The target is the HTH-type transcriptional regulator LrpC.

Target sequence: MAPAAELDSVDLEILRLLQNDARITNKELAAAVRIAPSTCLDRVARLRSIGVVLGQTIRVDPERLGRPLDALISLRIQPHRRELVDPFVTHVLGLPETRALYNLAGPDDYLVHVSTAGAGDLQRLVLDAFASRDEVSRVHTTLIFQQWAGGPLLPPGAAPPTSGGRTSGSRSGGRVDTE

Starting minibinder sequence: SEESRQKIKELFLEFVEEALDLYENGEIVEDKKIPLLDDDDYTIYSRMYTVNGYLYAEVTIDIH

Folding the sequences together gives this model.
């Protein structure tokens, strides 16, 4: 049994705020959760040190980056080619189209989320990057017509966010909406 | 073969464009599996269907 991180209500609110606004300063964060700035620094450092906070990044819109066509690609690996799995994972993660890769416990072995420039780009990717490989016996492509990001991830049973008309860019869904 | 590869390209593109058009228009489609290619090296088929008002569009390549 791995020890569960013991998180109090202040820790949870810090996590909520950090997941909504990567540019929040420690001073702003401390003020929002009503603790001293030095205590807030220590709390964030602890969340990072125990592995709850893995890092910070930004989200981008694939369509505005010229990649409007997303798909899920399920892949089956031939049983006698399992020694090729590590090079295969490296190959997939090296593709500029790859958004995420999952190892599955089901009839297919991997699921890849890709963002492509369009139908021709998707066709090229499926054939040249996946179906062409000796270890691959099945490629199943499902088009994604829409996608949404989930909100902040918190432990089960965490209190919902406080109400209050905090809108900084006027879109539903809780993501940062910058101009 | 080069001929088969070119045919697959054409069919794949036609399928994706049709699926995007059906999605944009909100059309409901009957579940239909369409064989695209079946030769010694590949079995390729497409499938479109609507479940609870949502369109699904898939292409499968089975490699022999």
């Amino acid at each position: 049994m791995a020890p569960a991180a013991e998180l109090d209500s202040v820790d949870l609110e810090i996590l909520r705020l950090l997941q909504n606004d990567a540019r929040i300063t420690n001073k702003e964060l401390a003020a929002a959760v009503r603790i001293a700035p030095s205590t807030c620094l220590d709390r964030v450092a602890r969340l990072r040190s125990i592995g709850v906070v893995l890092g910070q990044t930004i989200r981008v819109d694939p369509e505005r980056l010229g990649r409007p066509l997303d798909a899920l690609i399920s892949l089956r690996i031939q049983p006698h080619r399992r020694e090729l799995v590590d090079p295969f994972v490296t190959h997939v993660l090296g593709l500029p189209e790859t958004r995420a890769l999952y190892n599955l416990a089901g009839p297919d072995d991997y699921l890849v989320h890709v963002s492509t420039a369009g139908a021709g780009d998707l066709q090229r990717l499926v054939l040249d990057a996946f179906a062409s490989r000796d270890e691959v016996s099945r490629v199943h492509t499902t088009l994604i017509f829409q996608q949404w990001a989930g909100g902040p991830l918190l432990p089960p049973g965490a209190a919902p966010p406080t109400s209050g008309g905090r809108t900084s860019g006027s879109r539903s869904g809780g993501r940062v909406d910058t101009e | 073969s080069e001929e088969s590869r070119q045919k697959i390209k054409e069919l794949f593109l036609e399928f994706v464009e049709e699926a995007l058009d059906l999605y944009e228009n909100g059309e409901i489609v009957e579940d239909k599996k369409i064989p695209l290619l079946d030769d010694d090296d590949y079995t390729i088929y497409s499938r479109m269907y609507t479940v609870n008002g949502y369109l699904y569009a898939e292409v499968t390549i089975d490699i022999h």

The structures and effects described here are predictions from a structural model, and none has been verified by experiment.

## Mutant 1: Ala57Met

Ala57, on the binder's third strand, lies against the target's Leu143 and shares a backbone hydrogen bond with it. Judged against the starting design, Ala57Met confers diminished predicted binding. The model cannot place this mutant reliably, so we have no contacts to read, but methionine may be too long for a spot where the two backbones meet. The starting design remains the current lead.

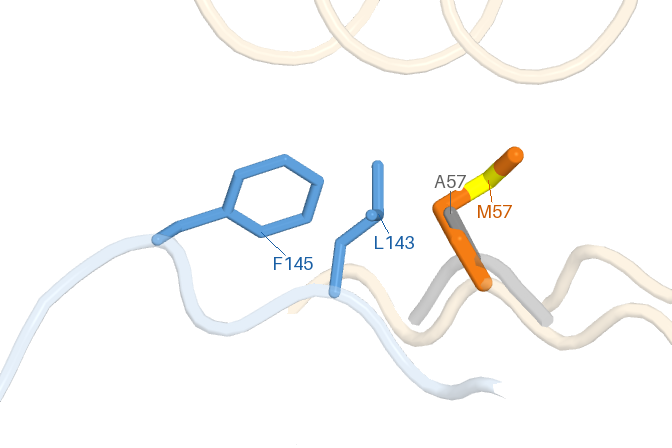
Ala57Met, with the old side chain in gray, the new one in orange and the target's Leu143 and Phe145 in blue. The close-ups each come from a single predicted structure, whose polar contacts are dashed; the text follows the consensus of the predictions, so the two can differ.

## Mutant 2: Leu55Trp/Ala57Tyr

This pair changes Ala57 along with Leu55, which rests on the target's Phe145. Swap in both aromatics and the binder is predicted to end up much weaker. Again there is no trustworthy pose. Crowding along the strand seems plausible, though we cannot assign it to either ring.

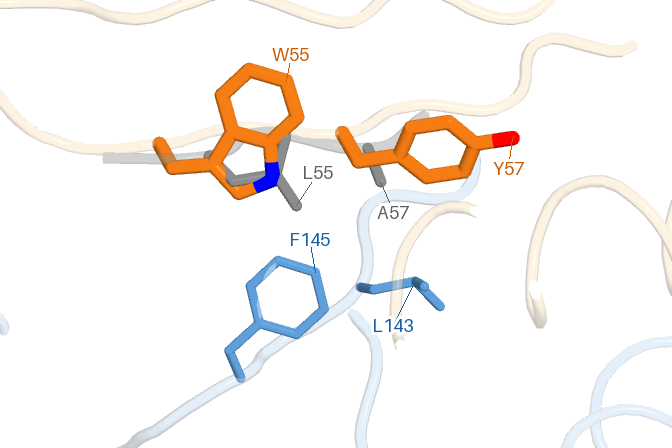
Leu55Trp/Ala57Tyr beside the target's Leu143 and Phe145.

## Mutant 3: Pro35Leu

Pro35 sits in the binder's first strand and has no consistent contact with the target. As a result of Pro35Leu, predicted affinity increases sharply, and this mutant becomes the current lead.

The leucine does not engage the target either, but the binder's helix makes different contacts. Val16 now meets the target's Leu122, while Lys9 trades packing on the target's Gln123 for a backbone hydrogen bond to it and also reaches Leu127. Proline lacks the amide hydrogen used in strand pairing, so replacing it may give a more regular sheet that supports the helix better.

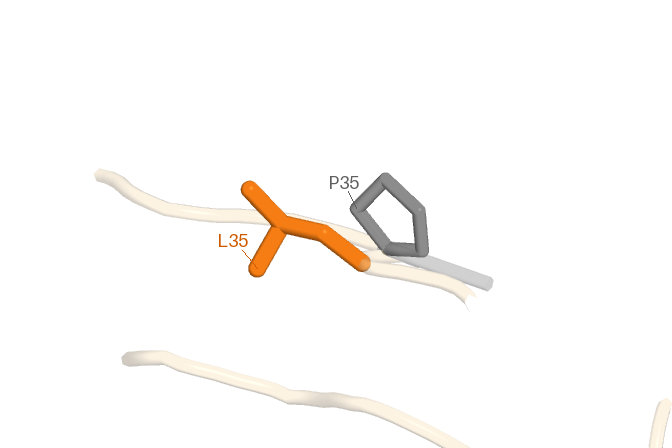
Pro35Leu, with no target residue near enough to draw.

## Mutant 4: Leu55Phe/Val59Leu

Leu55 contacts the target's Phe145, and Val59 pairs through its backbone with the target's Thr141. Relative to the current lead, Leu55Phe/Val59Leu weakens modelled binding. Both new residues keep those contacts, and the binder's Phe15 gains one with the target's Leu143. However, Val16 and Leu20 on the binder's helix come away from the target's Leu122 and Leu69, and Lys9 loses its new hydrogen bond. Extra bulk on the strand may be displacing the helix.

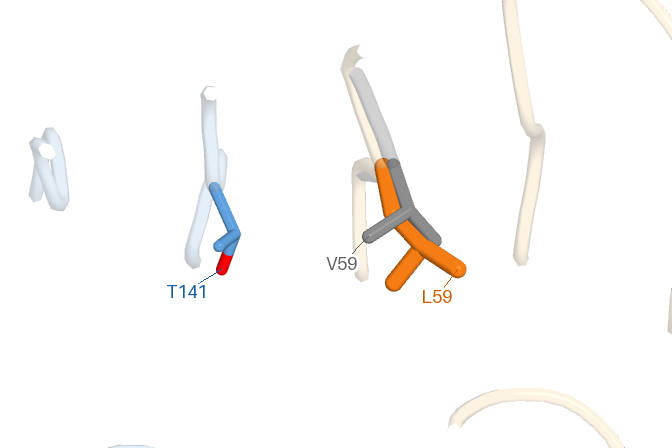
Val59Leu next to the target's Thr141.

## Mutant 5: Leu22Ala/Ile34Ala

Neither Leu22, in the binder's helix, nor Ile34, in its first strand, has a lasting contact with the target. Put alanine at both and we get a stronger predicted binder, which takes over as the current lead. The alanines also stay off the interface. The binder's Glu58 gains a hydrogen bond to the target's His140 and leaves Thr142, but that hardly explains the gain, which is probably indirect.

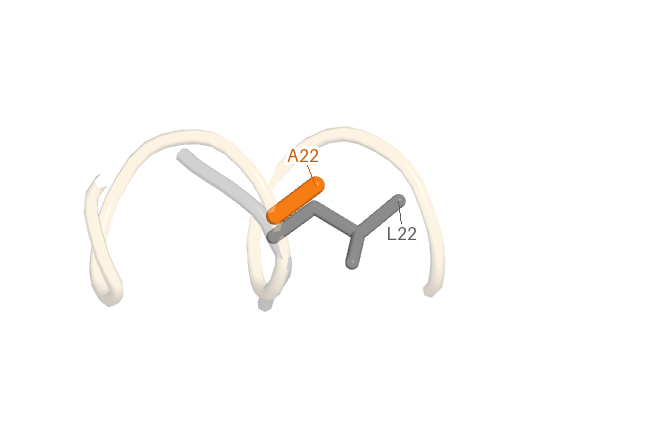
Leu22Ala, with no target residue within drawing range.

## Mutant 6: Phe12Thr/Glu58Phe

Phe12 reaches from the binder's helix into a patch formed by the target's Leu122, Gln123, Val126 and Thr141, while Glu58 hydrogen-bonds to the target's His140. With Phe12Thr/Glu58Phe, computed affinity falls steeply.

Thr12 only grazes Gln123, and Phe58 lies against the target's His140 and Thr142 without the hydrogen bond. The binder's Leu13, Val16 and Ala57 lose packing too. I suspect threonine is too small to cover the patch, although Glu58Phe may share the blame.

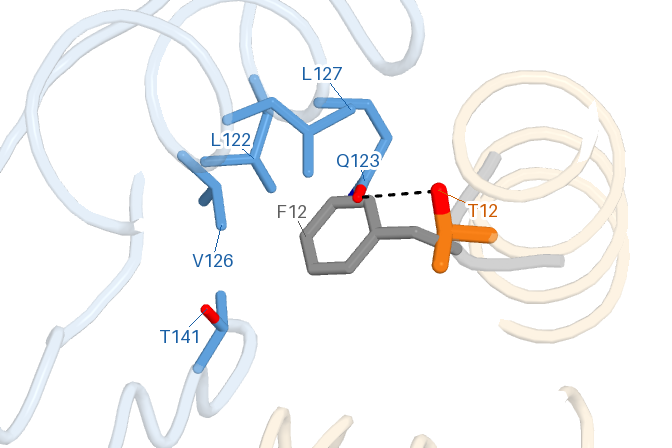
Phe12Thr among the target's Leu122, Gln123, Val126, Leu127 and Thr141.

## Mutant 7: Arg5Tyr/Val59Ile

Arg5 forms a salt bridge with the target's Asp128 and a hydrogen bond to the backbone of neighbouring Leu127, and Val59 pairs with the target's Thr141. Compared with the current lead, Arg5Tyr/Val59Ile confers no real change in predicted binding and is not kept. Tyr5 hydrogen-bonds to both of arginine's partners and leans on Leu127, which may offset the lost salt bridge. Ile59, beta-branched like valine, preserves the strand pairing.

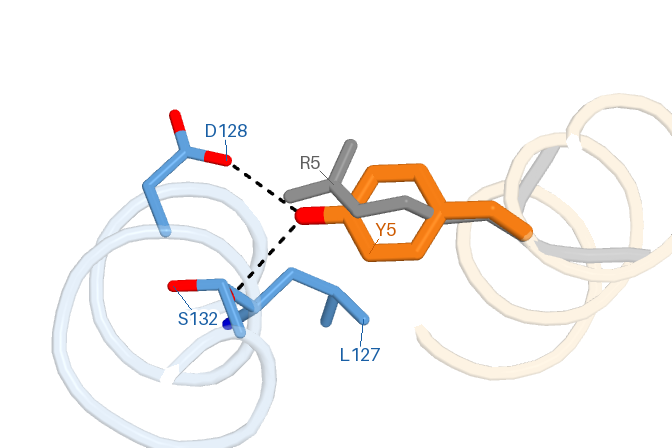
Arg5Tyr with the target's Leu127, Asp128 and Ser132.

## Mutant 8: Asp21Ser

Asp21 is on the binder's helix, with no regular partner on the target. Swap in serine and the mutant is expected to bind much like the current lead, which stays. Ser21 finds no partner either, so the charge here seems to matter little.

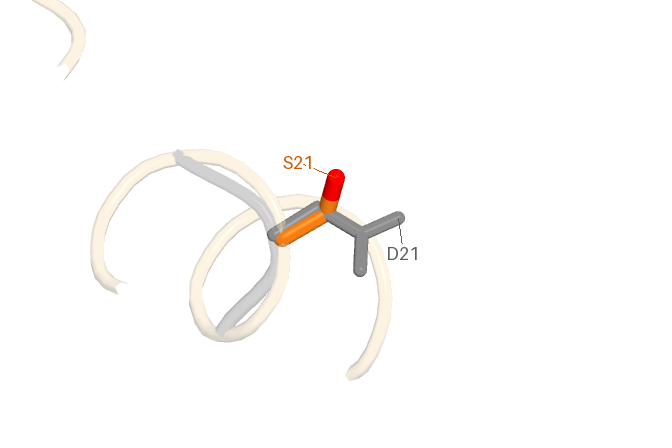
Asp21Ser, with no target residue close enough to show.

## Mutant 9: Ile8Val/Tyr56Phe

Ile8 sits against the target's Leu127, whereas Tyr56, on the binder's third strand, makes no persistent target contact. As a result of Ile8Val/Tyr56Phe, modelled affinity increases, and both mutations join the current lead. Val8 merely brushes Leu127 and Phe56 stays out of the interface, so the contacts do not account for the improvement. Either mutation might help the binder's own packing.

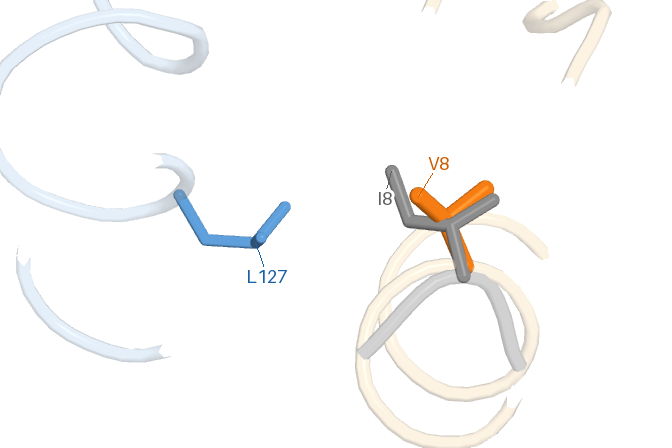
Ile8Val beside the target's Leu127.

## Mutant 10: Ala57Trp/Asp62Asn

Ala57 now touches the target's Phe145 as well as pairing with Leu143, and Asp62 forms a salt bridge with the target's Arg138. Against the current lead, Ala57Trp/Asp62Asn confers greatly diminished predicted binding.

Trp57 spreads over the target's Thr141, Thr142 and Leu143, but the backbone hydrogen bond is gone. Neutral Asn62 only skims the target's Ser137 and Arg138. Bulk at position 57 probably disrupts strand pairing, in keeping with the methionine and tyrosine results, and losing the salt bridge may add to the cost.

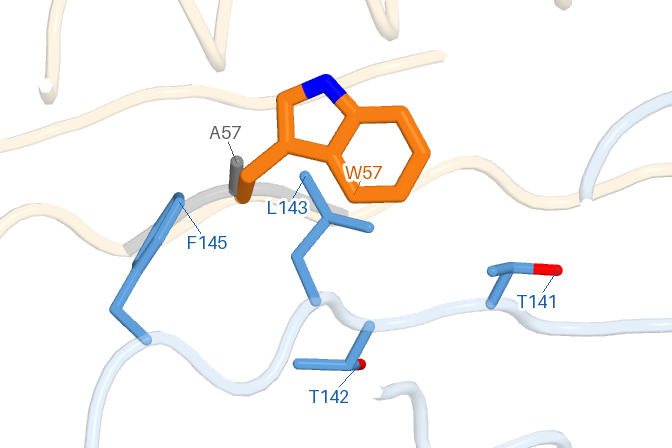
Ala57Trp with the target's Thr141, Thr142, Leu143 and Phe145.

## Mutant 11: Ala19Met/Thr60Tyr

Ala19, on the binder's helix, just reaches the target's Leu143 and Phe145. Thr60 contacts the target's Arg138 and His140, hydrogen-bonding to the latter. Make both mutations and the binder comes out far weaker in the prediction.

Tyr60 keeps both neighbours but drops the hydrogen bond. Met19 settles on Leu143, while the binder's Ala57 loses its packing against Leu143 and Phe145. The methionine may be intruding on that close fit, but this pair cannot separate its effect from the tyrosine's.

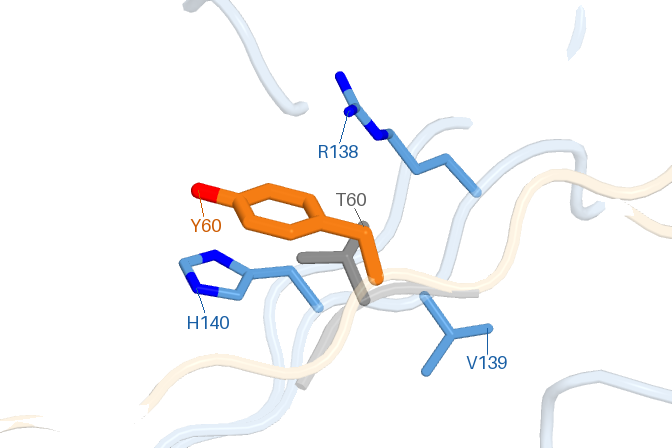
Thr60Tyr alongside the target's Arg138, Val139 and His140.

## Mutant 12: Phe12Tyr/Glu24Arg

Phe12 covers the patch around the target's Leu122 and Val126, while Glu24, further along the binder's helix, has no stable target contact. With Phe12Tyr/Glu24Arg, predicted affinity holds, and the current lead is unchanged. Tyr12 retains all of phenylalanine's packing and adds a hydrogen bond to the target's Thr141, and Arg24 stays unengaged. The ring appears to do the work, with little extra from the hydroxyl.

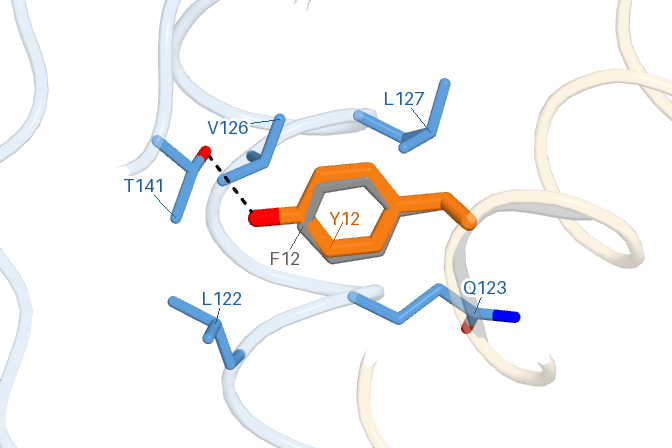
Phe12Tyr among the target's Leu122, Gln123, Val126, Leu127 and Thr141.

## Mutant 13: Thr60Val

Thr60 lies against the target's Arg138 and His140, with a hydrogen bond to the histidine. Judged against the current lead, Thr60Val leaves computed binding essentially unchanged and is not carried forward. Valine, nearly the same shape, keeps the packing without the hydrogen bond. That bond therefore looks dispensable, and its loss is unlikely to explain Ala19Met/Thr60Tyr.

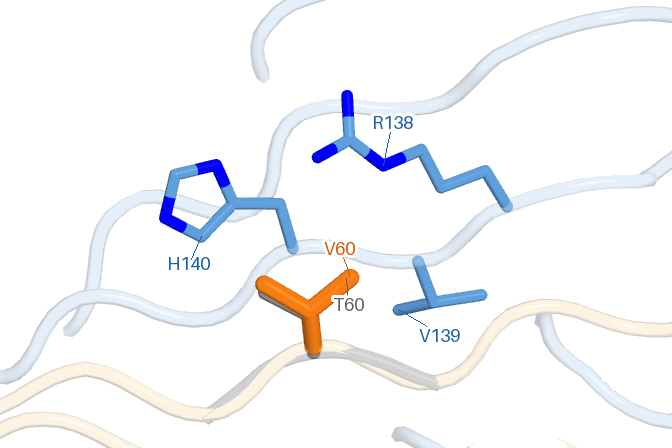
Thr60Val alongside the target's Arg138, Val139 and His140.

## Mutant 14: Phe12Asp/Tyr23Trp

This pair replaces Phe12, on its largely hydrophobic patch, and Tyr23, which rests on the target's Phe145. Swap in Phe12Asp/Tyr23Trp and the result is a much weaker predicted binder.

Trp23 keeps Phe145 and extends to the target's Gln146 and Val176, but Asp12 touches only the target's Gln123. The binder's Arg5 and Glu58 each lose a hydrogen bond as well. As with threonine, the likely problem is a short polar side chain leaving the patch uncovered, though the tryptophan is not tested alone.

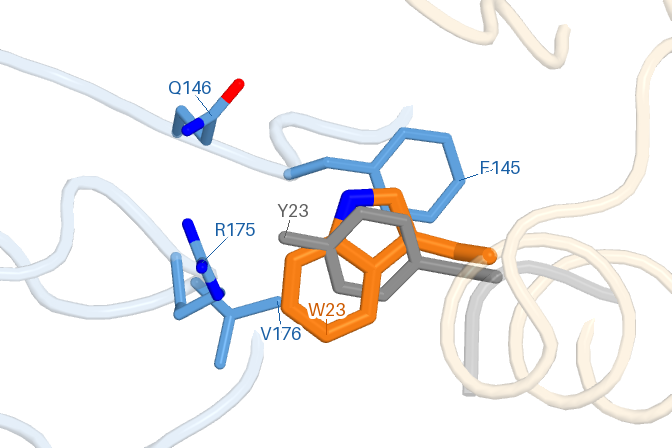
Tyr23Trp with the target's Phe145, Gln146, Arg175 and Val176.

## Mutant 15: Arg5Tyr/Tyr54Asn

Arg5 engages the target's Leu127 and Asp128, and Tyr54 makes glancing contact with the target's Gln146. Following Arg5Tyr/Tyr54Asn, expected affinity holds, so the current lead stands. Tyr5 again hydrogen-bonds to both partners, and the binder's Lys9 picks up a salt bridge with Asp128, perhaps compensating for the arginine. Asn54 loses touch with the target, apparently at little cost.

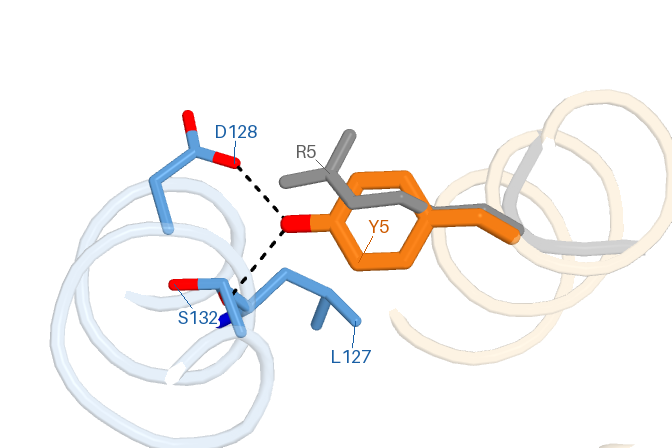
Arg5Tyr near the target's Leu127, Asp128 and Ser132.

## Mutant 16: Tyr23Glu/Val59Ile

Tyr23 lies on the target's Phe145, and Val59 bonds to the backbone of the target's Thr141. Set against the current lead, Tyr23Glu/Val59Ile confers no appreciable change in modelled binding and is not adopted. Both contacts survive. Glutamate presumably meets Phe145 with its methylene groups, suggesting that position 23 does not require a ring.

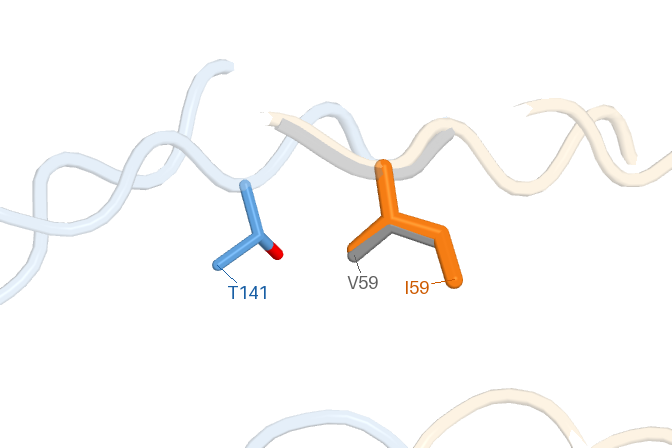
Val59Ile next to the target's Thr141.

## Mutant 17: Gln6Glu/Phe12Tyr

Gln6, early in the binder's helix, has no steady partner, while Phe12 contacts the target's Leu122, Gln123, Val126 and Thr141. Swap in Gln6Glu/Phe12Tyr and the mutant is predicted to bind about as well as the current lead, which is retained. Glu6 stays off the target, and Tyr12 again keeps the packing and hydrogen-bonds to Thr141, supporting the idea that either ring serves.

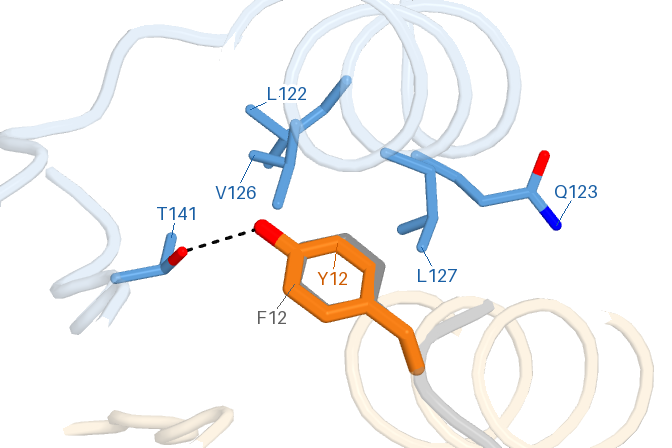
Phe12Tyr with the target's Leu122, Gln123, Val126, Leu127 and Thr141.

## The best design and what the target favors

The best design overall is mutant 9, which carries Ile8Val/Leu22Ala/Ile34Ala/Pro35Leu/Tyr56Phe and is predicted, with a confidently modelled interface, to bind far better than the starting design.

Final sequence: SEESRQKVKELFLEFVEEALDAYENGEIVEDKKALLLDDDDYTIYSRMYTVNGYLFAEVTIDIH

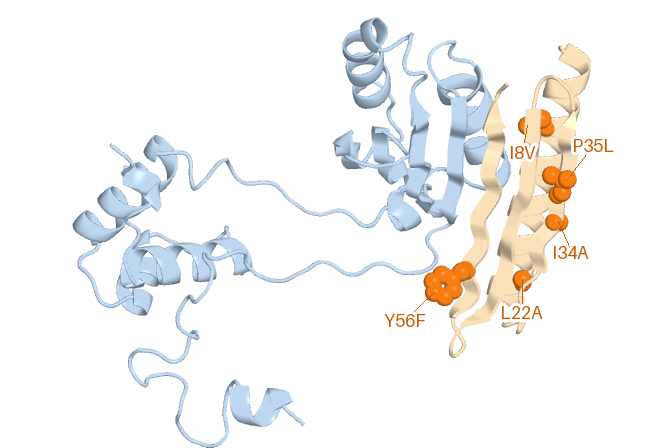
The whole final complex, with the target in pale blue, the binder in pale orange and the side chains that differ from the start as orange spheres.

The predictions favor a binder strand that pairs with the target's, using the backbones of Ala57, Val59, Ile61 and Ile63 to bond to the target's Leu143, Thr141, Val139 and Ser137. Binder position 57 is best kept small, since every mutant enlarging it fares worse. Compact beta-branched residues suit positions 59 (valine or isoleucine) and 60 (threonine or valine). Leu55 against the target's Phe145, Glu58 at its His140 and Asp62 at its Arg138 are worth keeping, though the evidence comes only from paired mutations.

On the binder's helix, the model favors phenylalanine or tyrosine at position 12, covering the target's Leu122 and Val126, with Leu13, Val16 and Leu20 extending the hydrophobic face. Position 5 accepts arginine or tyrosine, both able to bond to the target's Leu127 and Asp128, and position 23 accepts tyrosine or glutamate.

The predictions argue against short polar residues at position 12, extra bulk at 57 and, less certainly, larger side chains at 19, 55 and 60. They also reward attention to the binder's own fold: the largest gain comes from replacing proline with leucine at position 35, where neither residue makes a lasting contact with the target.